Stepwise Replacement of Residues in a Nanobody Against an Amycolatopsis Antibiotic Biosynthesis Monooxygenase

The target was an antibiotic biosynthesis monooxygenase from Amycolatopsis, possibly one domain of it: MTALVMCFELKRPVDESLRIALERWLEVARTVPGFVRFSFDASDTEAIATLVVDDPAVVDAINVAVGTTTWVDDNVGPYLARLPHVVQGEPIVESAAIG

The binder was a nanobody, and the starting design was: QVQLVESGGGLVQPGGRLRLSCAASGFPGRIWFVQWYRQSPGTERELVAAIAIRGGMTDYGDSVKGRFTISRDNAKTTVYLEMNSLKPEDTATYYCSAFKNFRQYWGRGTQVTVSS

Here is the predicted structure of the unmutated complex.
Amino acid sequence: MTALVMCFELKRPVDESLRIALERWLEVARTVPGFVRFSFDASDTEAIATLVVDDPAVVDAINVAVGTTTWVDDNVGPYLARLPHVVQGEPIVESAAIG
Amino acid sequence: QVQLVESGGGLVQPGGRLRLSCAASGFPGRIWFVQWYRQSPGTERELVAAIAIRGGMTDYGDSVKGRFTISRDNAKTTVYLEMNSLKPEDTATYYCSAFKNFRQYWGRGTQVTVSS
């Protein structure tokens, strides 16, 4: 199980357009075998996206299902003040609420 | 097959210059950004520089700011790291990394040695 985390510094706040785009992406991504969970949390100036998948190859399947390999650049990129910080790891502790 | 290939490493004297290259091939669609990392034995990898392939936004680690310059040639899908005023503490294996849609790809690295 792999956690993929992107930390964003925003030059403008998340708005309705980005929220809708994220919801549409999630509607597709959650149908892919090996998808575990996704969250996008934001303040006016920062955001964190977390994608948890069974293994990194699931990300390739999500990109196929979404139909583009540039989704994050195209949709989140315009909001960013700087290039994101990326962390890849494993979930160490998480709630048992899914199950 | 996705590949990142670093080149341009070598042995240089303090105060010297090197130019590293990172050639990307086999990527389906556009790479968002490329980063250079470095690692000395016994240390964690340290971000050196980053560049967005589109728009050209750059970022640098504090220890190299003003001495290193990252640039790109989008026609050849190549990213460069110009290293000036090299110091013994710049001795490390330098890795390029490409990021695209929640996927991070790594090259095998190139050695830079700055002899005191």

Structures and changes in binding alike were computed, not measured in the laboratory. Residues are numbered sequentially along each chain shown.

1. The first design carried the replacement Gly55 to Arg in CDR2. Given this change, the variant was expected to surpass the starting design in binding the target by a wide margin, and it became the running best. Gly55 had made no steady contact with the target. In the model, Arg55 lay against the target's Asp73 and Gly77 and formed a salt bridge with Asp73, while binder Arg30 gave up its own salt bridges with Asp73 and Asp74. The gain probably reflects a side chain reaching a helix surface that glycine had left uncovered.

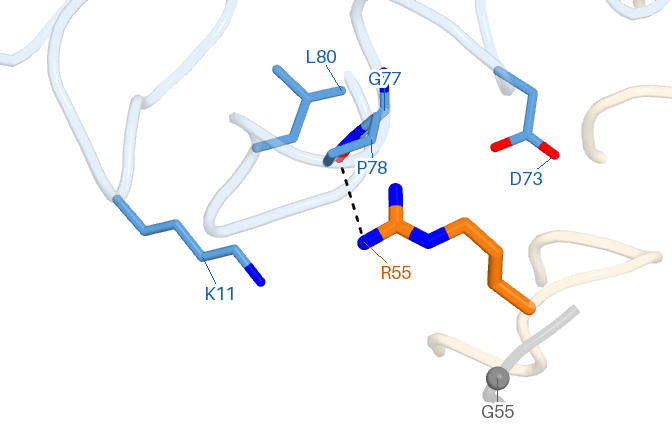
Close-up of Gly55 to Arg with target residues Asp73, Gly77 and Pro78; the old side chain is gray, the new one orange and the target's residues blue. These views use one predicted model apiece and draw its polar contacts as dashes; the text counts only contacts that most of the models share.

2. The next design replaced Phe102 to Ser in CDR3. The binder bearing this replacement was predicted to stick to the target far worse than the running best, and it was set aside. Phe102 had been buried against the target's Leu4, Met6, Trp25, Phe38, Ala49, Leu51 and Val72. The serine variant gave no reliable placement, so its contacts cannot be read. Small, polar serine presumably could not fill so greasy a pocket.

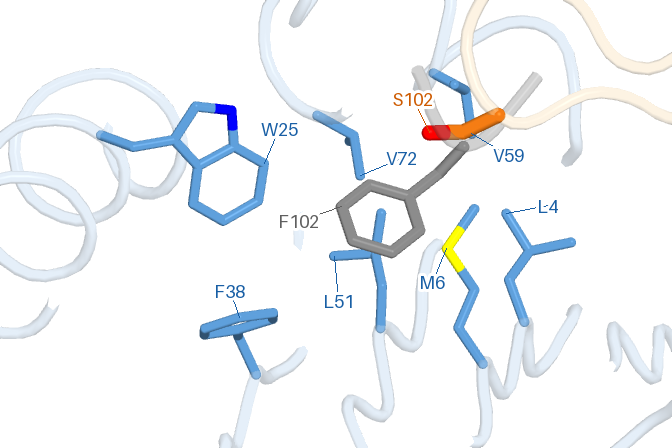
Close-up of Phe102 to Ser, with target residues including Leu4, Met6, Phe38 and Leu51.

3. At the same position, Phe102 to Asp was tried. The target bound by this variant was predicted to associate far less readily than with the running best, which stayed in place. Asp102 made only faint contact with the target's Leu4, Met6, Val59, Asn63 and Val72, and the neighboring Lys100 lost its packing against Thr69. A charged side chain is likely to be costly in a pocket lined mainly by hydrophobic residues.

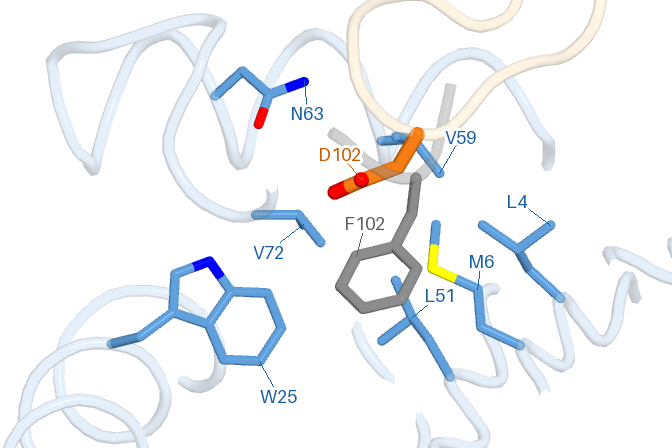
Close-up of Phe102 to Asp, with target residues including Leu4, Met6, Asn63 and Val72.

4. Lys100 to Gln changed another CDR3 residue. Given this replacement, the variant was expected to surpass the running best in binding the target, and it was carried forward. Lys100 had rested against the target's Thr69 and hydrogen-bonded to Asn63 through its backbone. Gln100 kept the packing and added a hydrogen bond to Thr69. Elsewhere, Arg30 recovered its salt bridges with Asp73 and Asp74. An uncharged, polar side chain may simply suit the polar threonine better.

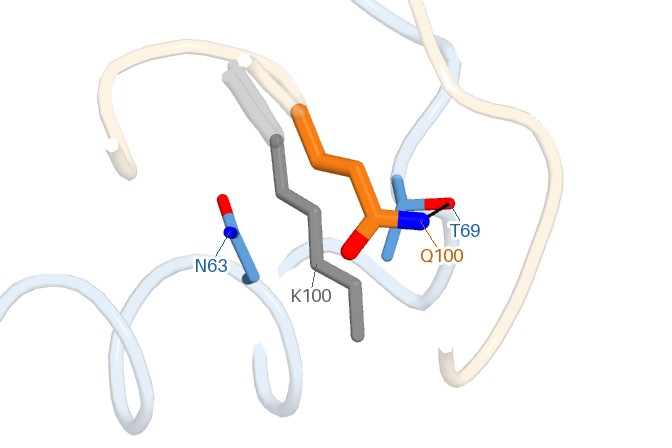
Close-up of Lys100 to Gln, with target residues Asn63 and Thr69.

5. Asn101 to Thr altered the next residue in CDR3. The binder bearing this replacement was predicted to stick to the target worse than the running best, and it was not kept. Asn101 had hydrogen-bonded to the target's Asn63 and to the backbone of Thr68, Trp71 and Val72. Thr101 still bonded to the backbone of Thr69, Trp71 and Val72, but Arg30 lost its salt bridges with Asp73 and Asp74. With so many hydrogen bonds preserved at position 101, the contacts there do not clearly explain the decline.

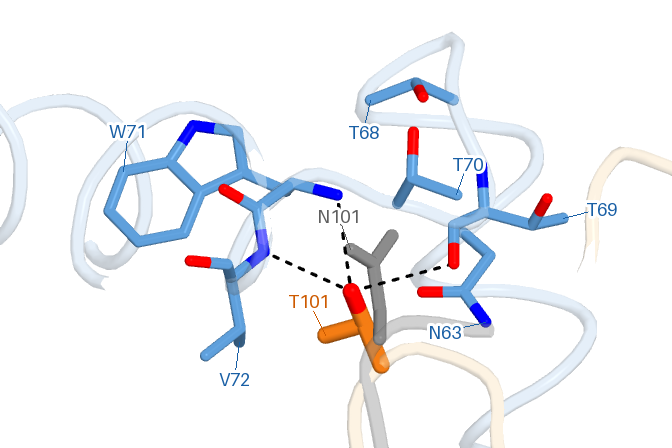
Close-up of Asn101 to Thr, with target residues including Asn63, Thr69, Trp71 and Val72.

6. In CDR1, Trp32 to Lys was tested. The target bound by this variant was predicted to associate far less readily than with the running best, which was retained. Trp32 had packed against the target's Met6, Val72, Asp73 and Pro84. No trustworthy placement emerged for the lysine variant. Its positive charge might have been expected to favor nearby Asp73, so the cause of the loss remains unclear.

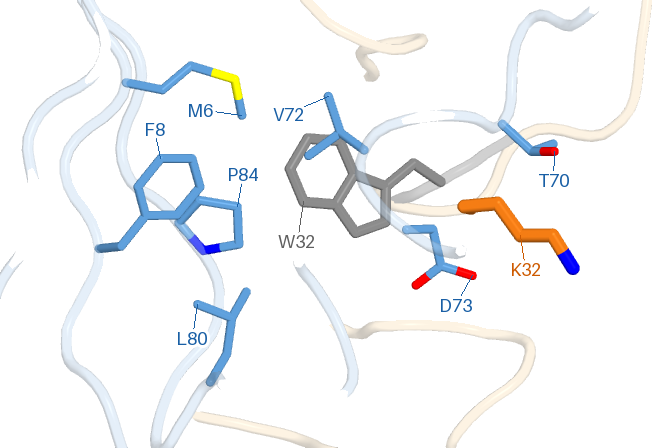
Close-up of Trp32 to Lys, with target residues including Met6, Val72, Asp73 and Pro84.

7. Asn101 to Ile returned to CDR3. Given this replacement, the variant was expected to fall far short of the running best in binding the target, and it was dropped. Ile101 packed against the target's Trp25, Trp71 and Val72, and its backbone hydrogen-bonded to Asn63, but the side-chain hydrogen bonds of Asn101 were gone. Arg30 also lost its salt bridges with Asp73 and Asp74. A bulky, nonpolar side chain seems poorly matched to this partly polar site.

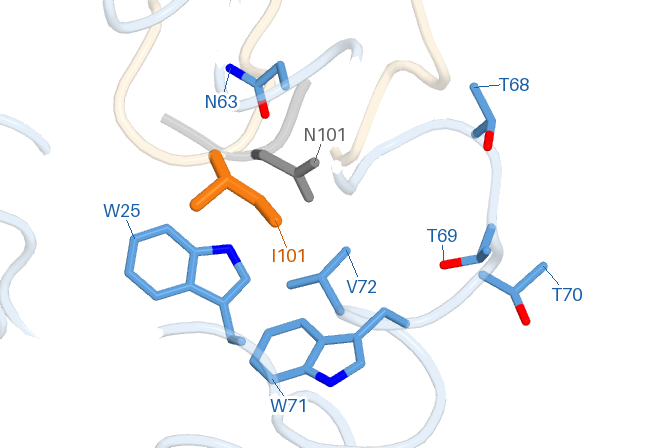
Close-up of Asn101 to Ile, with target residues including Trp25, Asn63, Trp71 and Val72.

8. Gln100 to Tyr was examined next, also in CDR3. The binder bearing this replacement was predicted to stick to the target far worse than the running best, which did not change. Gln100 had both packed against and hydrogen-bonded to the target's Thr69; Tyr100 only grazed it. Arg30 lost its contact with Thr70 and its salt bridges with Asp73 and Asp74. The large aromatic ring was probably too bulky for this spot.

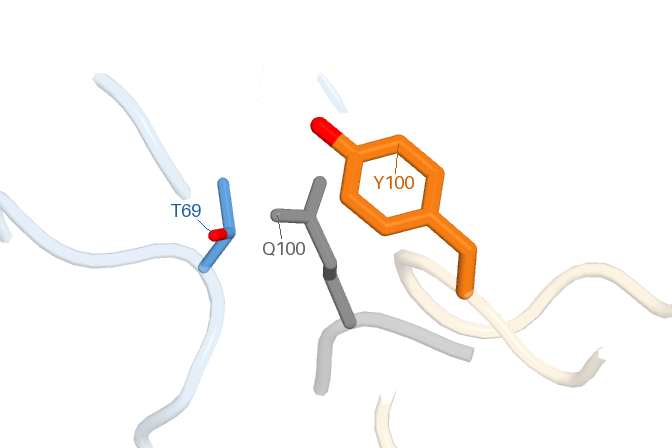
Close-up of Gln100 to Tyr, with target residue Thr69.

9. Asn101 to Tyr placed an aromatic residue in CDR3. The target bound by this variant was predicted to associate far less readily than with the running best, and the replacement was discarded. Tyr101 packed against the target's Trp25 and Val72 but made none of the hydrogen bonds of Asn101. The salt bridges from Arg30 to Asp73 and Asp74 disappeared as well. As with isoleucine, side-chain bulk is a likely reason.

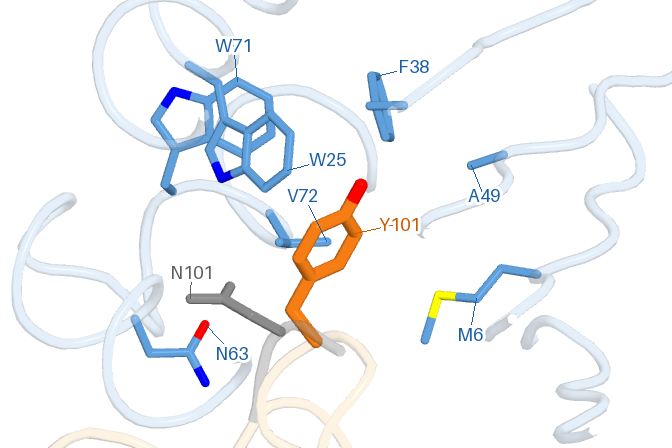
Close-up of Asn101 to Tyr, with target residues including Trp25, Asn63, Trp71 and Val72.

10. Gln104 to His lay near the end of CDR3. Given this replacement, the variant was expected to fall far short of the running best in binding the target, and it was not adopted. Gln104 had only brushed the target's Gln88, and His104 made no steady contact at all. Nearby changes were mixed: binder Asp59 lost a hydrogen bond to the backbone of Leu83, while Trp32 gained packing against Leu80. These contacts do not account for so large a predicted loss.

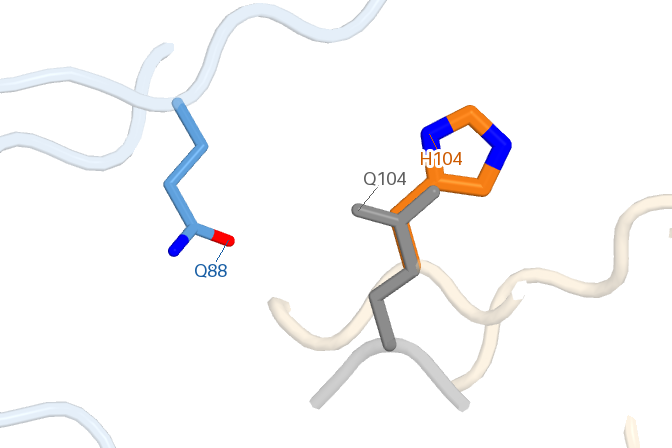
Close-up of Gln104 to His, with target residue Gln88.

11. Asn101 to Gly removed the side chain at this CDR3 position. The binder bearing this replacement was predicted to stick to the target about as well as the running best, which was kept. Gly101 made only slight contact with the target's Met6, Thr69 and Val72, and the hydrogen bonds of the Asn101 side chain were lost. Those bonds therefore appear less decisive than their number suggests, and an absent side chain seems better tolerated than a bulky one.

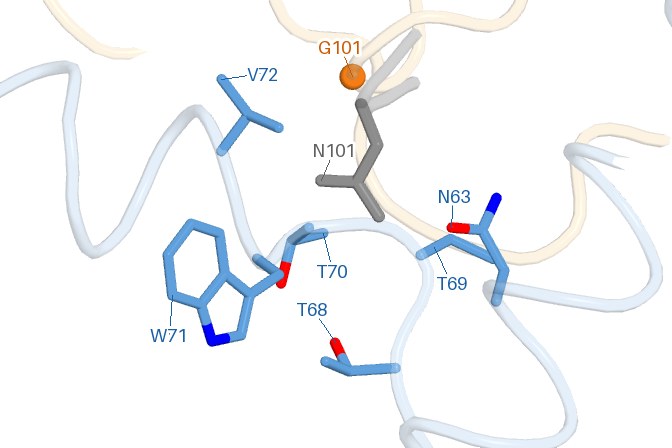
Close-up of Asn101 to Gly, with target residues including Asn63, Thr68, Thr69 and Trp71.

12. Trp32 to Tyr exchanged one aromatic residue for another in CDR1. The target bound by this variant was predicted to associate about as readily as with the running best, and the replacement was not carried forward. Tyr32 still packed against the target's Val72, Asp73 and Pro84, losing only Met6. Arg30 gave up its salt bridges with Asp73 and Asp74. The retained aromatic packing may have offset that loss.

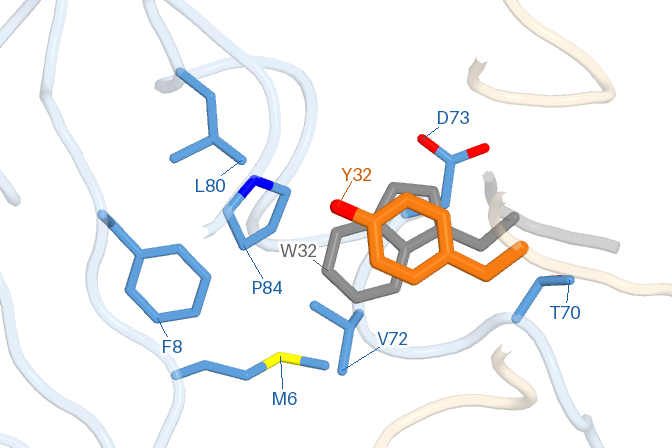
Close-up of Trp32 to Tyr, with target residues including Met6, Val72, Asp73 and Pro84.

13. Trp32 to Phe was made at the same position. Given this replacement, the variant was expected to surpass the running best in binding the target, and it took that place. Phe32 held the packing against the target's Val72, Asp73 and Pro84 without that against Met6. Elsewhere, Pro28 gained packing against Thr69 and Asn101 a hydrogen bond to the backbone of Thr69. A smaller, wholly nonpolar ring may fit this patch more comfortably.

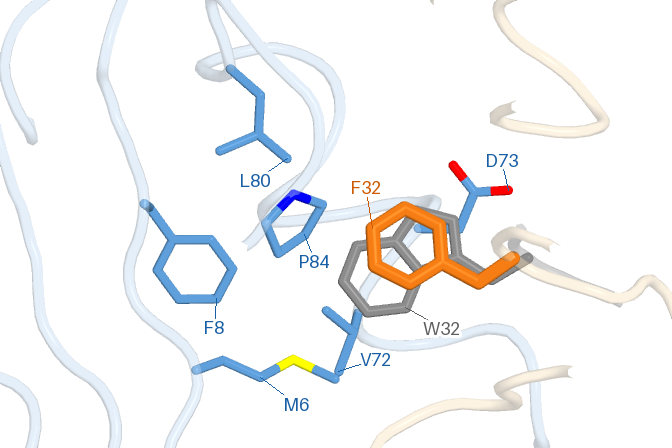
Close-up of Trp32 to Phe, with target residues including Met6, Val72, Asp73 and Pro84.

14. Phe99 to Lys altered the start of the CDR3 contact surface. The binder bearing this replacement was predicted to stick to the target worse than the running best, and it was set aside. Phe99 had packed against the target's Met6 and Val86, whereas Lys99 reached only Val86. A charged side chain is a weaker partner for these two hydrophobic residues.

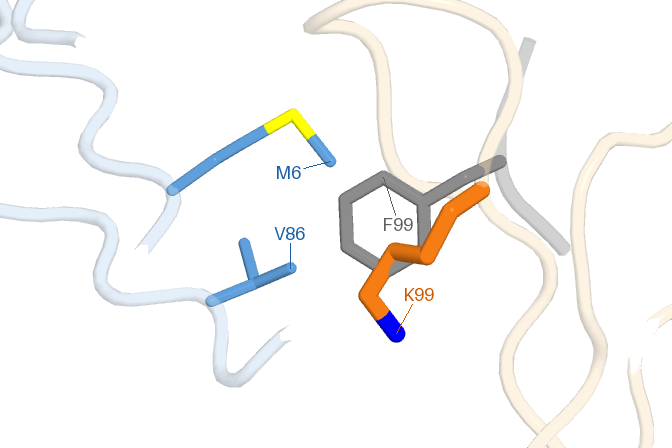
Close-up of Phe99 to Lys, with target residues Met6 and Val86.

15. Arg55 to Leu was tried in CDR2. The target bound by this variant was predicted to associate about as readily as with the running best, which remained unchanged. Arg55 had bonded to Asp73 and packed against Gly77 and Pro78 of the target; Leu55 kept only Gly77. Meanwhile Arg54 shifted its salt bridge from Asp74 to Asp73, which may have compensated for the missing charge.

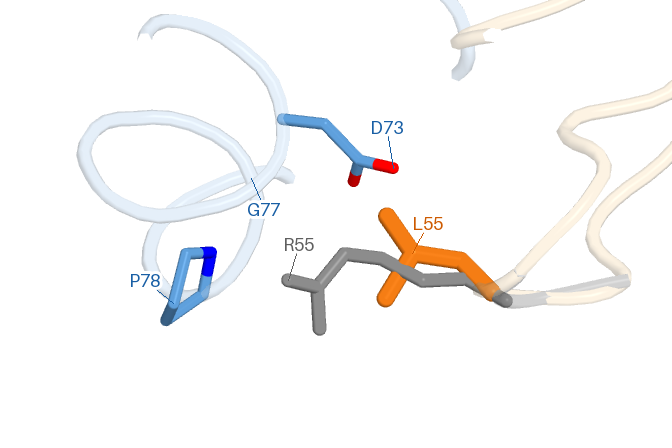
Close-up of Arg55 to Leu, with target residues Asp73, Gly77 and Pro78.

16. Ile51 to Met changed a CDR2 residue at the margin of the interface. Given this replacement, the variant was expected to roughly equal the running best in binding the target, and it was not taken up. Both side chains made only light contact with the target's Leu83. Exchanging one hydrophobic residue for another there probably altered little.

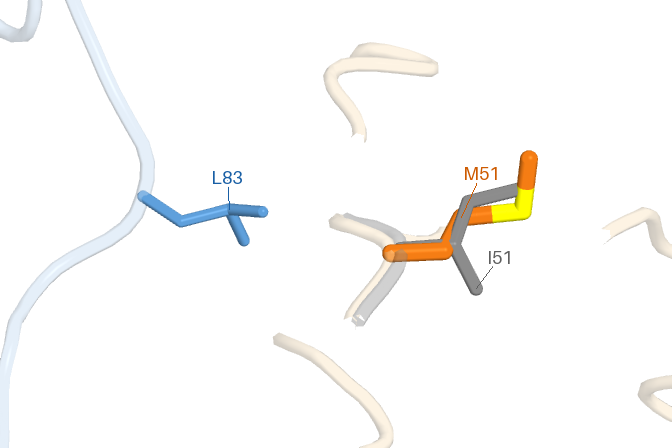
Close-up of Ile51 to Met, with target residue Leu83.

17. Arg54 to His followed in CDR2. The binder bearing this replacement was predicted to stick to the target about as well as the running best, which held its place. Arg54 had packed against the target's Asp73 and formed a salt bridge with Asp74; His54 made no steady contact. Arg55 still engaged Asp73, which may explain why the loss was tolerated.

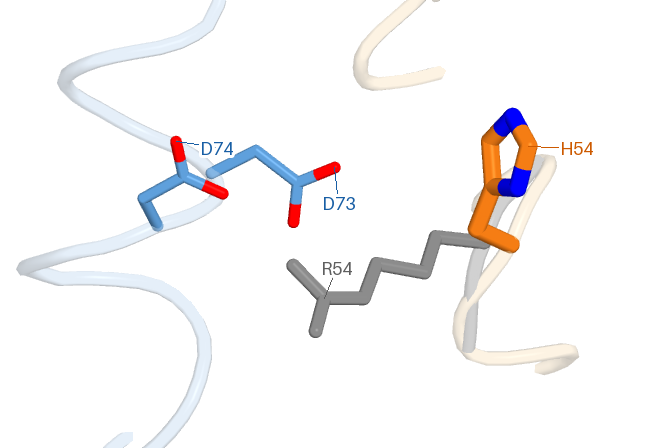
Close-up of Arg54 to His, with target residues Asp73 and Asp74.

18. Phe32 to Asp put an acidic residue in CDR1. The target bound by this variant was predicted to associate about as readily as with the running best, and the replacement was not retained. Phe32 had packed against the target's Val72, Asp73 and Pro84. Asp32 instead touched Thr70 and hydrogen-bonded to the backbone of Asp73, though its negative charge sat close to that of Asp73. The new hydrogen bond may have balanced the lost packing and the repulsion.

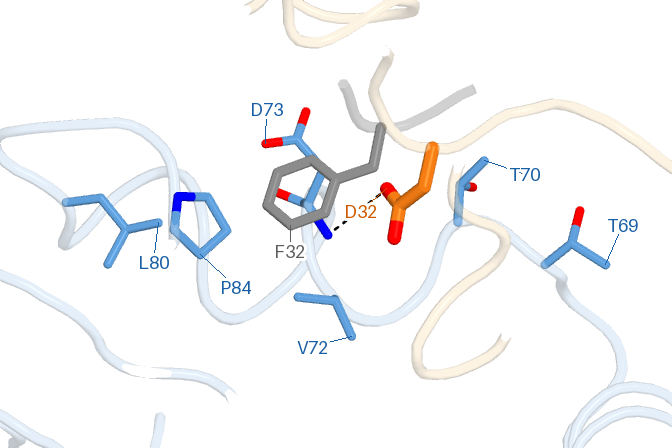
Close-up of Phe32 to Asp, with target residues including Thr70, Val72, Asp73 and Pro84.

The overall best design combined Gly55 to Arg, Lys100 to Gln and Trp32 to Phe, and was predicted to bind far better than the starting design: QVQLVESGGGLVQPGGRLRLSCAASGFPGRIFFVQWYRQSPGTERELVAAIAIRRGMTDYGDSVKGRFTISRDNAKTTVYLEMNSLKPEDTATYYCSAFQNFRQYWGRGTQVTVSS

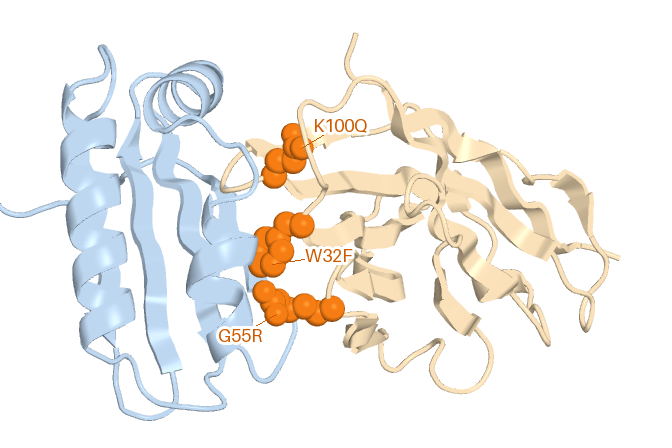
The whole final complex, with the target pale blue, the binder pale orange and the side chains that differ from the start shown as orange spheres.

For this target, the predictions most clearly favor a large hydrophobic side chain at position 102, where phenylalanine fills the pocket around Leu4, Met6, Phe38 and Leu51; serine and aspartate both fared far worse. They also favor phenylalanine over lysine at position 99, against Met6 and Val86. At position 100, glutamine suits Thr69 better than lysine and far better than tyrosine. At position 101, asparagine or glycine is preferred, threonine is less suitable, and isoleucine and tyrosine are best avoided.

Position 32 favors phenylalanine, but tolerated tyrosine and even aspartate; only lysine was strongly disfavored, for reasons the model leaves open. At position 55, a side chain that reaches the helix around Asp73 and Gly77 is favored over glycine, yet leucine did about as well as arginine, so positive charge is not clearly required. Arg54 appears replaceable while Arg55 is present, and position 51 accepts either isoleucine or methionine. Gln104 is best left alone, although its few contacts do not show why. The salt bridges of Arg30, Asp59 and Arg103 with the target's acidic and basic residues look useful, but no replacement tested them directly.